The target is DUF2769 domain-containing protein.

Target sequence: MSKVPDTKEYLQQCICGGCPSYNQCMKDKSEGLYCAKAKSACEFEKNGCMCLACPLTSEFNLEKLYYCEIGASE

Starting minibinder sequence: NPPHPLSARQQIILFEEMIILVRYRGLSSELAREFRENIRMVRAGAGRSAEREVWRRFDRLRSLIPDSMDAYIMRNAVEYFARYLRSQ

Predicted starting complex, target first:
Amino acid sequence: MSKVPDTKEYLQQCICGGCPSYNQCMKDKSEGLYCAKAKSACEFEKNGCMCLACPLTSEFNLEKLYYCEIGASE
Amino acid sequence: NPPHPLSARQQIILFEEMIILVRYRGLSSELAREFRENIRMVRAGAGRSAEREVWRRFDRLRSLIPDSMDAYIMRNAVEYFARYLRSQ
């Protein structure tokens, strides 16, 4: 499975900032695009995941949820 | 590269997550009911003939989603479902 490229164009498409699990710590650190980057540096609760609704999921055939927890590596 | 359809399992998960989003945002239970109907359609083996009805139902409920980001996310979920139905 190919990775999502870590580019600002894909960061702009990222919907993680609107996710129920995205918290103030993540916002303060300007985190996002976890499917192309490392997992979150913040503690958070899993309050739902919108990765499958993200345009990048279909484009890159991403199969996982909670990339904020696991990061891009695999 | 053009998007390709989600699997049946992924479609069910997607709509389960949309139901969670409806609750998290305090939106109308009519939206949650609609997404549950979409799950039922996946399990029942719905195909391309159902696409028009899926869009008609969502379009009727669109006004219940005031936030533009929420509407974008939920419309994306319905668009993925439309691609799924066309692939069946």
């Amino acid at each position: 499975m190919s990775k999502v490229p870590d580019t600002k164009e894909y960061l702009q498409q990222c919907i993680c900032g609107g996710c129920p699990s995205y918290n103030q710590c993540m916002k303060d650190k300007s985190e996002g695009l976890y499917c192309a980057k490392a997992k979150s540096a913040c503690e958070f609760e899993k309050n739902g995941c919108m990765c499958l609704a993200c345009p990048l999921t279909s484009e890159f055939n991403l199969e996982k949820l909670y990339y904020c927890e696991i990061g891009a590596s695999e | 590269n053009p998007p390709h359809p989600l699997s049946a399992r992924q479609q069910i998960i997607l709509f389960e997550e949309m139901i969670i989003l409806v609750r998290y945002r305090g939106l109308s239970s009519e939206l949650a009911r609609e997404f549950r109907e979409n799950i039922r359609m996946v399990r029942a083996g719905a195909g391309r003939s159902a696409e028009r009805e899926v869009w008609r139902r969502f379009d009727r409920l669109r006004s219940l989603i005031p936030d533009s980001m929420d509407a974008y996310i939920m419309r994306n979920a319905v668009e993925y479902f439309a691609r799924y139905l066309r692939s069946q």

All structures and binding outcomes here come from modelled target–binder complexes, not from measurements.

## Mutant 1: Ile20 and Tyr72

The binder's Ile20, in helix 1, changes to Val, and its Tyr72, in helix 4, to Ala. The starting design has no reliable placement on the target, so neither has known contacts. The predicted binding call for the pair is a loss. The mutant cannot be placed reliably either, leaving the result unexplained.

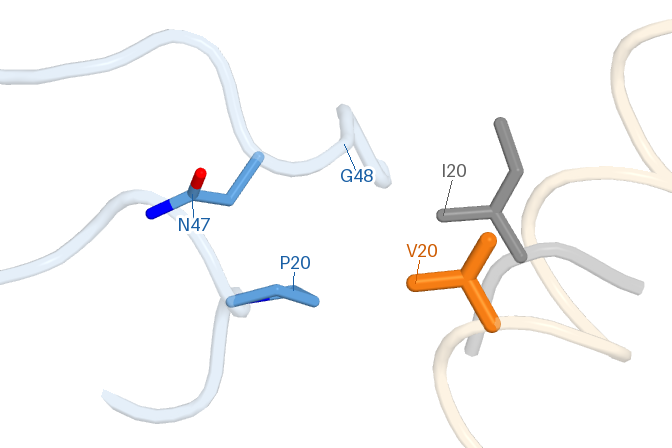
Ile20 to Val near target Pro20, Asn47 and Gly48, with the old side chain in gray, the new one in orange and target residues in blue. In every panel, a dashed line is a polar contact in that particular model; some don't hold up in repeat predictions, and the text doesn't count them.

## Mutant 2: Glu17

Glu17 to Met replaces an acidic side chain in the binder's helix 1, with no established partner, by a flexible nonpolar one. The prediction classes this mutant as affinity-reducing. Its position on the target remains uncertain, so contacts offer no reason.

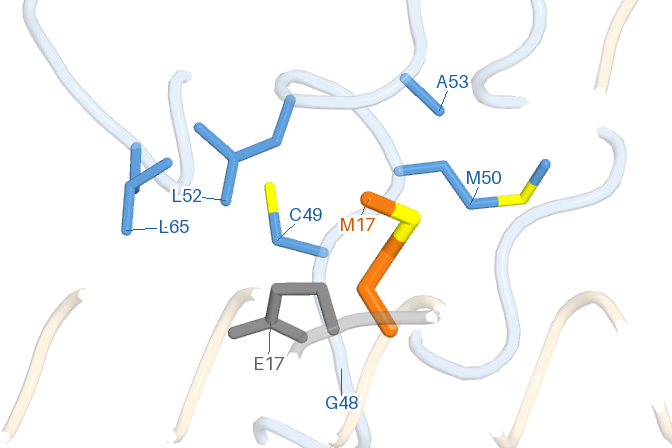
Glu17 to Met near target Gly48, Cys49, Met50, Leu52, Ala53 and Leu65.

## Mutant 3: Leu6 and Glu17

Leu6 to Gln makes a residue in the binder's N-terminal loop polar, while Glu17 to Asp shortens the acid. Neither original has contacts that can be trusted. With these substitutions, the binder is expected to bind less tightly. No clear binding mode emerges, and the two effects cannot be separated.

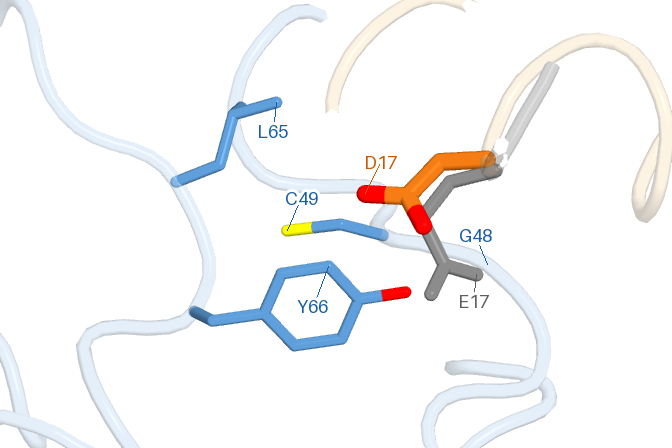
Glu17 to Asp near target Gly48, Cys49, Leu65 and Tyr66, with the old binder overlaid on the new pose.

## Mutant 4: Asn76

Asn76 to Trp puts a large aromatic group in the binder's helix 4, replacing a small amide whose partners are unknown. Carrying it, the binder forms a predicted interaction weaker than that of the starting design. The model is again too uncertain to show why.

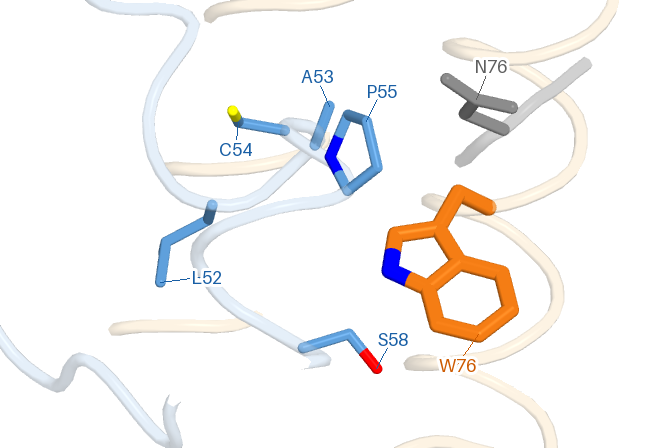
Asn76 to Trp near target Leu52, Ala53, Cys54, Pro55 and Ser58.

## Mutant 5: Glu17 and Arg83

Glu17 to Ala and Arg83 to Ala remove a charge each from the binder's helices 1 and 4, neither with a defined contact. The modelled interface is likely worse than that of the starting design. This mutant also lacks a dependable pose, and the start remains the best design so far.

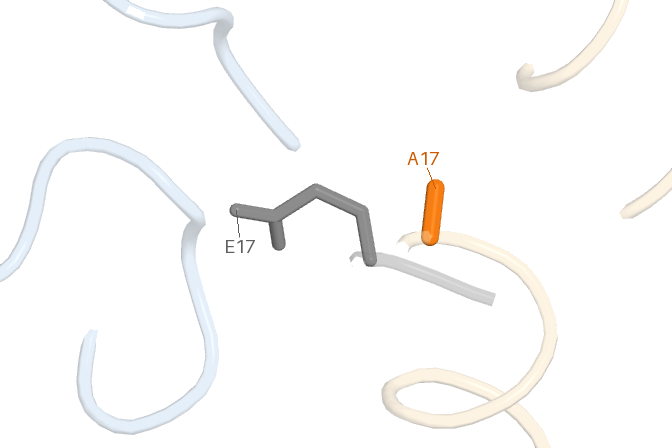
Glu17 to Ala, with the old binder overlaid on the new pose and no target residue close enough to draw.

## Mutant 6: Asn1 and Glu17

Asn1 to Ala trims the binder's first residue, and Glu17 to Arg reverses a charge; neither original has an assignable partner. Think of the pair as roughly neutral for predicted binding. The docking is still unresolved, so this says little about which charge the target prefers. Neither substitution is kept.

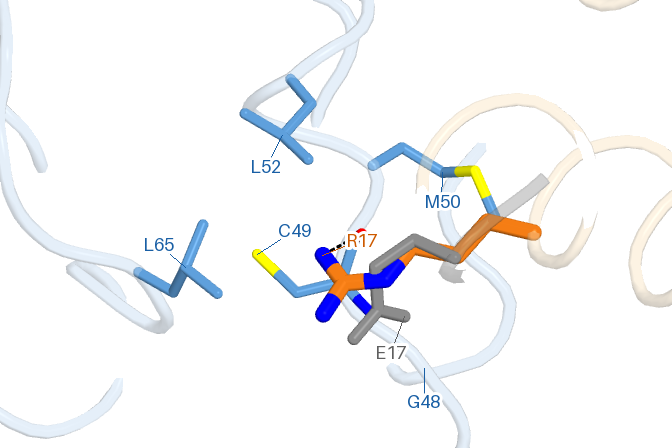
Glu17 to Arg near target Gly48, Cys49, Met50, Leu52 and Leu65.

## Mutant 7: Tyr80

Tyr80 to Ile swaps an aromatic residue in the binder's helix 4, without known contacts, for a smaller branched one. The predicted binding call is a large gain, and this becomes the best design so far.

The binder now settles into a credible pose, with Ile80 against target Ala53 and Glu17 hydrogen bonding to the backbone of target Cys49. Tyrosine may have been too bulky to let helix 4 lie against this surface.

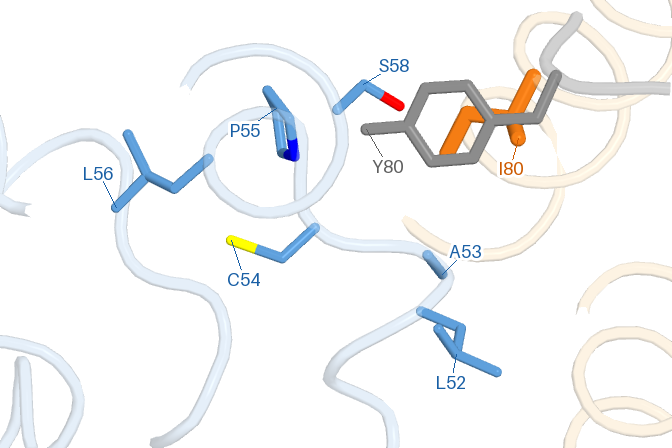
Tyr80 to Ile near target Leu52, Ala53, Cys54, Pro55, Leu56 and Ser58.

## Mutant 8: Glu17 and Ile80

This mutant combines Glu17 to Trp with Ile80 to Leu. The binder's Glu17 rests against target Cys49 and hydrogen bonds to its backbone, while Ile80 touches target Ala53. The prediction classes the pair as strongly affinity-reducing.

The well-defined pose disappears. Tryptophan may crowd the Cys49 site, or leucine's different branching may fit poorly near Ala53; either or both could be responsible. The design keeps Glu17 and Ile80.

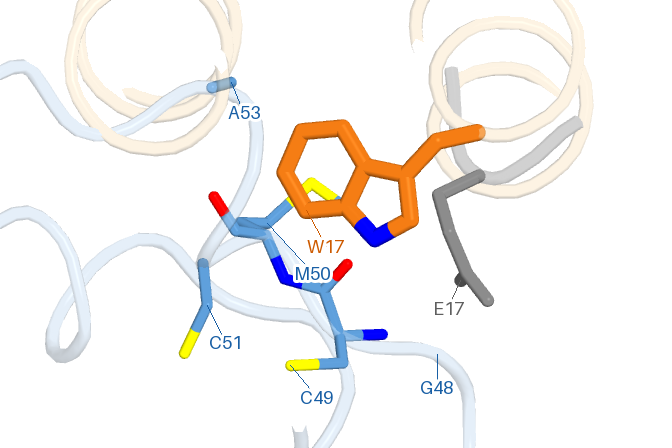
Glu17 to Trp near target Gly48, Cys49, Met50, Cys51 and Ala53, with the mutant overlaid on the earlier design's pose.

## Mutant 9: Glu17 and Ile80

Glu17 to Gln and Ile80 to Gln put amides at the binder positions contacting target Cys49 and Ala53, respectively. With these substitutions, the binder is expected to bind more tightly, and both are carried forward.

Gln17 keeps the packing and backbone hydrogen bond at Cys49. Gln80 hydrogen bonds to the target's Leu52 backbone and to Ser58, and binder Asn76 now touches Ala53. An amide can both donate and accept hydrogen bonds, which plausibly suits exposed backbone, but neither substitution is tested alone.

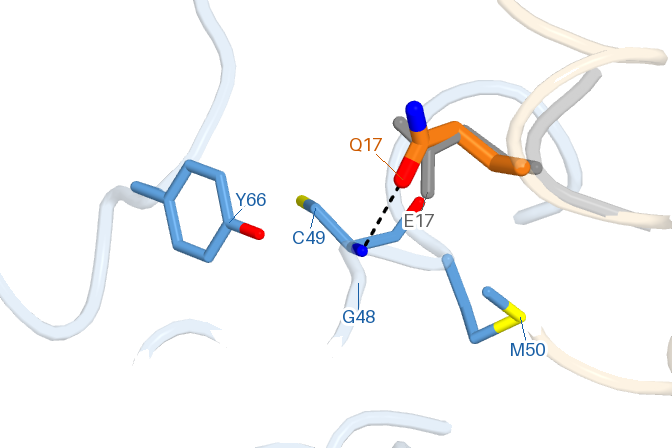
Glu17 to Gln near target Gly48, Cys49, Met50 and Tyr66.

## Mutant 10: Leu21 and Ala77

Leu21 changes to Asp in the binder's helix 1, and Ala77 to Leu in helix 4. Leu21 lies against target Pro20 and Met50, while Ala77 only grazes target Ala53. Carrying both, the binder forms a predicted interaction far weaker than that of the best design so far.

The mutant has no reliable pose and is dropped. A charge against a nonpolar patch could be costly, as could extra bulk at position 77, and the two cannot be told apart.

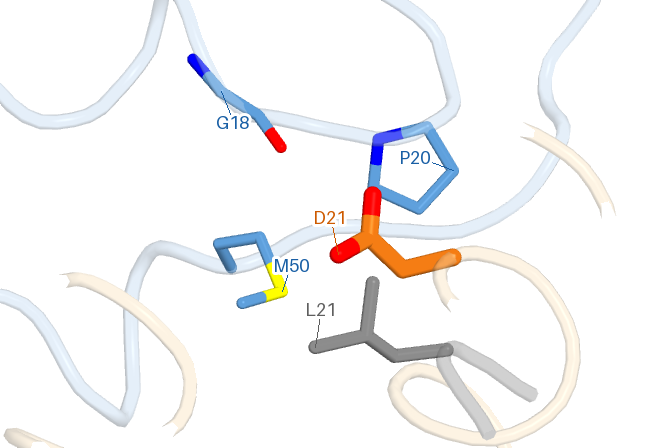
Leu21 to Asp near target Gly18, Pro20 and Met50.

## Mutant 11: Arg25 and Ala77

Arg25 to Trp in helix 1 is paired with Ala77 to Phe. The binder's Arg25 hydrogen bonds to the backbone of target Gly18, and Ala77 just brushes target Ala53. The modelled interface is likely much worse than that of the best design so far.

The binder again loses its defined placement. Both mutants that enlarge Ala77 fare badly, suggesting little room there, though each also replaces a contacting residue in helix 1. Arg25 and Ala77 stay.

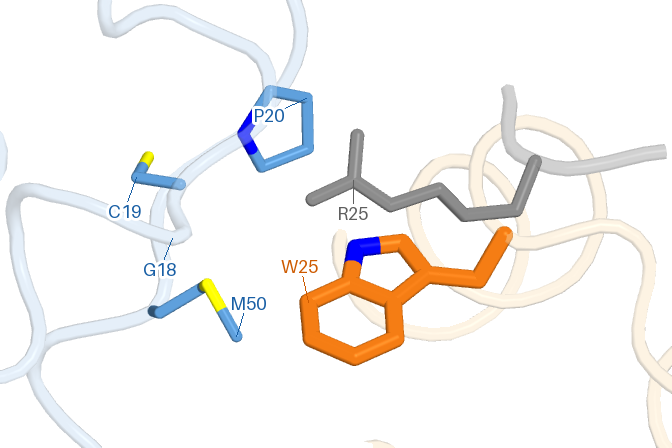
Arg25 to Trp near target Gly18, Cys19, Pro20 and Met50.

## Mutant 12: Arg83

Arg83 to Tyr replaces a residue in the binder's helix 4 that hydrogen bonds to target Ser58. Think of it as about neutral for predicted binding. Tyr83 makes no persistent target contact, so the arginine's bond appears dispensable, perhaps because binder His4 and Gln80 also engage Ser58. With no clear gain, Arg83 stays.

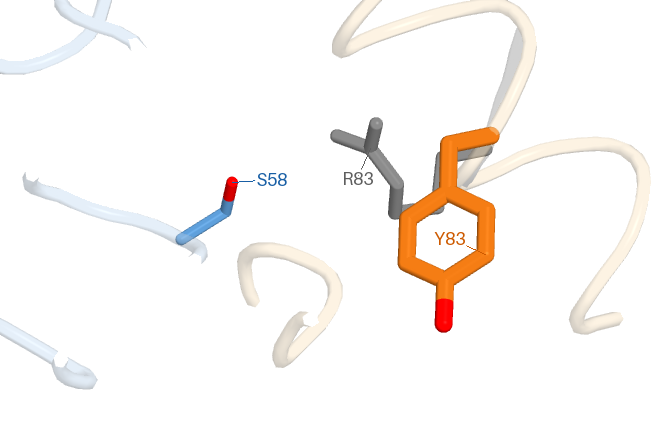
Arg83 to Tyr near target Ser58.

## Mutant 13: Tyr24

Tyr24 to Ile removes an aromatic ring in the binder's helix 1 that leans on target Pro20 and Asn47. The predicted binding call is essentially no change. Ile24 reaches the same two residues, suggesting that the ring and its hydroxyl are not required. The substitution is not adopted.

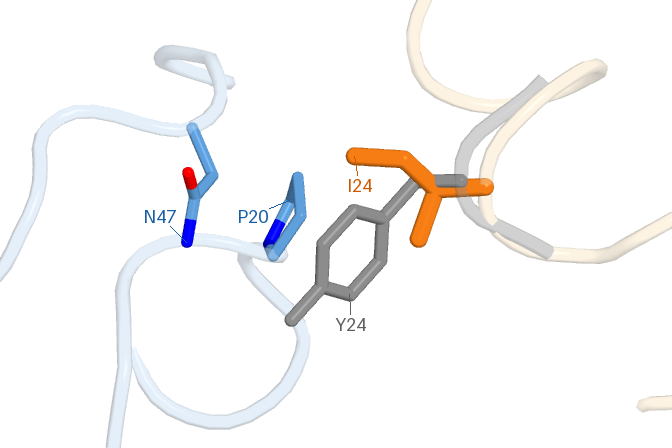
Tyr24 to Ile near target Pro20 and Asn47.

## Mutant 14: Leu6

Leu6 to Met alters the binder loop residue that sits against target Leu52. The prediction classes this mutant as affinity-reducing.

Met6 still touches Leu52, but two other hydrogen bonds go: one between the backbones of binder His4 and target Ser58, and one from binder Gln80 to the Leu52 backbone. Branched leucine may hold this region in place better than flexible methionine, and it is retained.

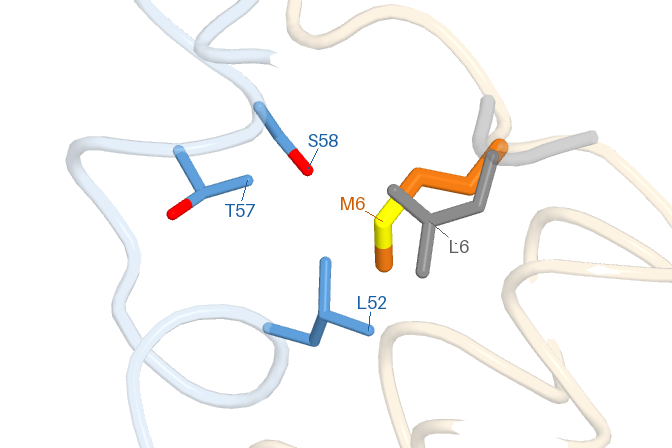
Leu6 to Met near target Leu52, Thr57 and Ser58.

## Mutant 15: Tyr24

Tyr24 to Ser puts a small polar residue where the binder's ring meets target Pro20 and Asn47. With it, the binder is expected to bind about as tightly. Ser24 touches Pro20 but no longer reaches Asn47. Since Tyr, Ile and Ser perform alike, this side chain probably contributes little. Tyr24 remains.

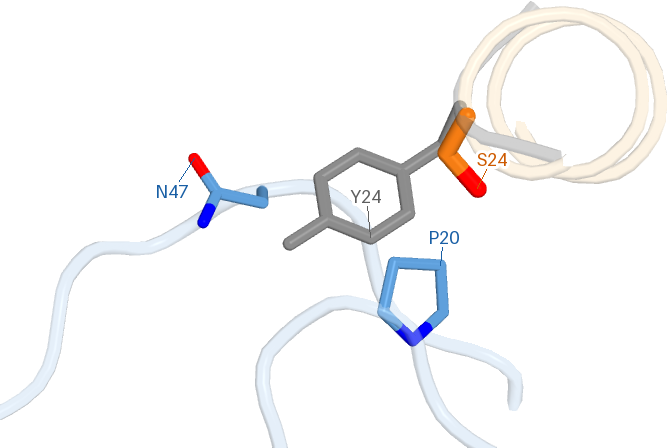
Tyr24 to Ser near target Pro20 and Asn47.

## Mutant 16: Leu6

Leu6 to Asp places a short acid at the binder position contacting target Leu52. Carrying it, the binder forms a predicted interaction far weaker than that of the best design so far.

Asp6 has no lasting target contact. Binder His4 loses its backbone pairing with target Ser58 and its contact with Asn61, and binder Gln80 loses its bond to Ser58. As with methionine, the damage spreads, suggesting that Leu6 anchors the loop through a snug hydrophobic fit. It stays.

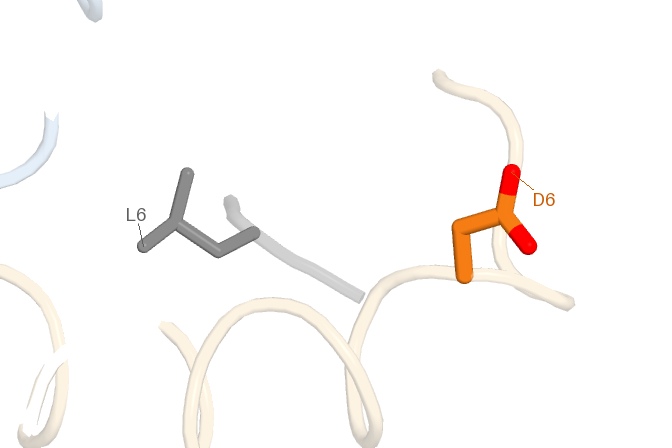
Leu6 to Asp, with the old binder overlaid on the new pose and no target residue close enough to draw.

## Mutant 17: Asn76

Asn76 to Leu replaces a binder residue that touches target Ala53 and hydrogen bonds to its backbone. The modelled interface is likely better than that of the best design so far, and the substitution is kept.

Leu76 gives up the bond but packs against target Ile15, Ala53 and Pro55. Elsewhere, binder Gln10 meets target Leu52, Gln80 meets Ala53, and the His4 backbone gains another hydrogen bond to Ser58. Covering this nonpolar patch probably outweighs the lost bond. The earlier tryptophan may have been too large, though it was tried in a design without a settled pose.

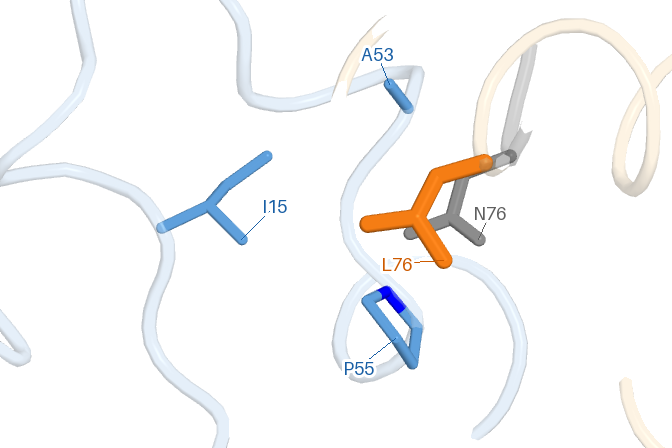
Asn76 to Leu near target Ile15, Ala53 and Pro55.

## Mutant 18: His4

His4 to Phe changes a binder loop residue that touches target Asn61 and hydrogen bonds through its backbone to target Ser58. Think of it as roughly neutral for predicted binding.

Phe4 keeps the backbone-to-backbone bond and spreads across target Ser58, Glu59, Phe60 and Asn61. Binder Pro2 gains contact with Ser58, Pro3 shifts from Ser58 to Glu59, and Met69 reaches target Ile15. However, position 4's other bond to Ser58 is lost, as is Arg83's. These changes may cancel out, and His4 stays.

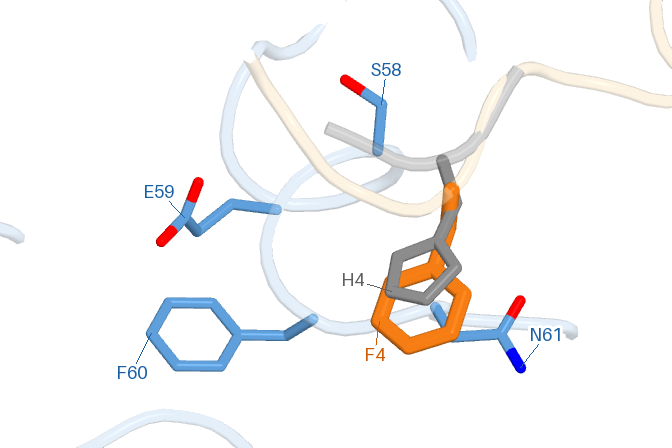
His4 to Phe near target Ser58, Glu59, Phe60 and Asn61.

## The final design

The best design overall is mutant 17, which differs from the start by Glu17 to Gln, Asn76 to Leu and Tyr80 to Gln. It has a confidently modelled interface and is predicted to bind far better than the start.

Final sequence: NPPHPLSARQQIILFEQMIILVRYRGLSSELAREFRENIRMVRAGAGRSAEREVWRRFDRLRSLIPDSMDAYIMRLAVEQFARYLRSQ

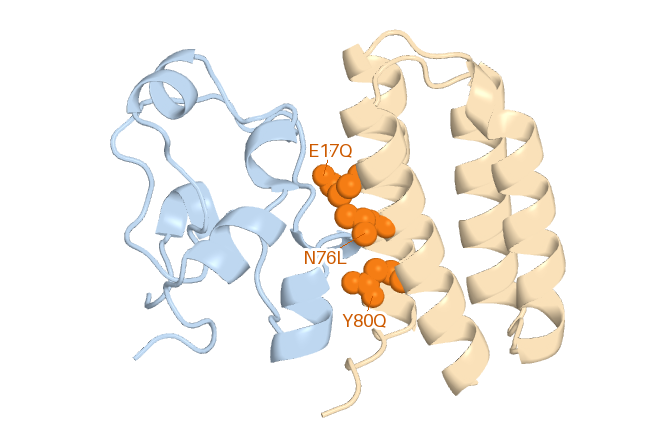
The whole final complex, with the target in pale blue, the binder in pale orange and side chains that differ from the start as orange spheres.

## What this target wants

The predictions favor a hydrophobic center. Binder Leu6, Gln10, Ile13 and Leu14 surround target Leu52; Met18, Leu21 and Ile73 cover target Met50; and Tyr72 and Leu76 meet target Ile15, with Leu76 extending to Ala53 and Pro55. Single substitutions support leucine at positions 6 and 76, while most of the others are supported only by their modelled contacts.

Around that center, the predictions favor polar groups that reach the target's backbone: binder Gln17 to Cys49, Arg25 to Gly18, and Gln80 to Leu52 and Cys54. Gln80 also bonds to target Ser58, which pairs with the binder's backbone at position 4. Positions 4, 24 and 83 tolerate the replacements tried.

They disfavor Met and especially Asp at binder position 6, and tyrosine at 80. Aspartate at 21, tryptophan at 17 or 25, and larger residues at 77 are also best avoided, though that evidence comes only from paired substitutions.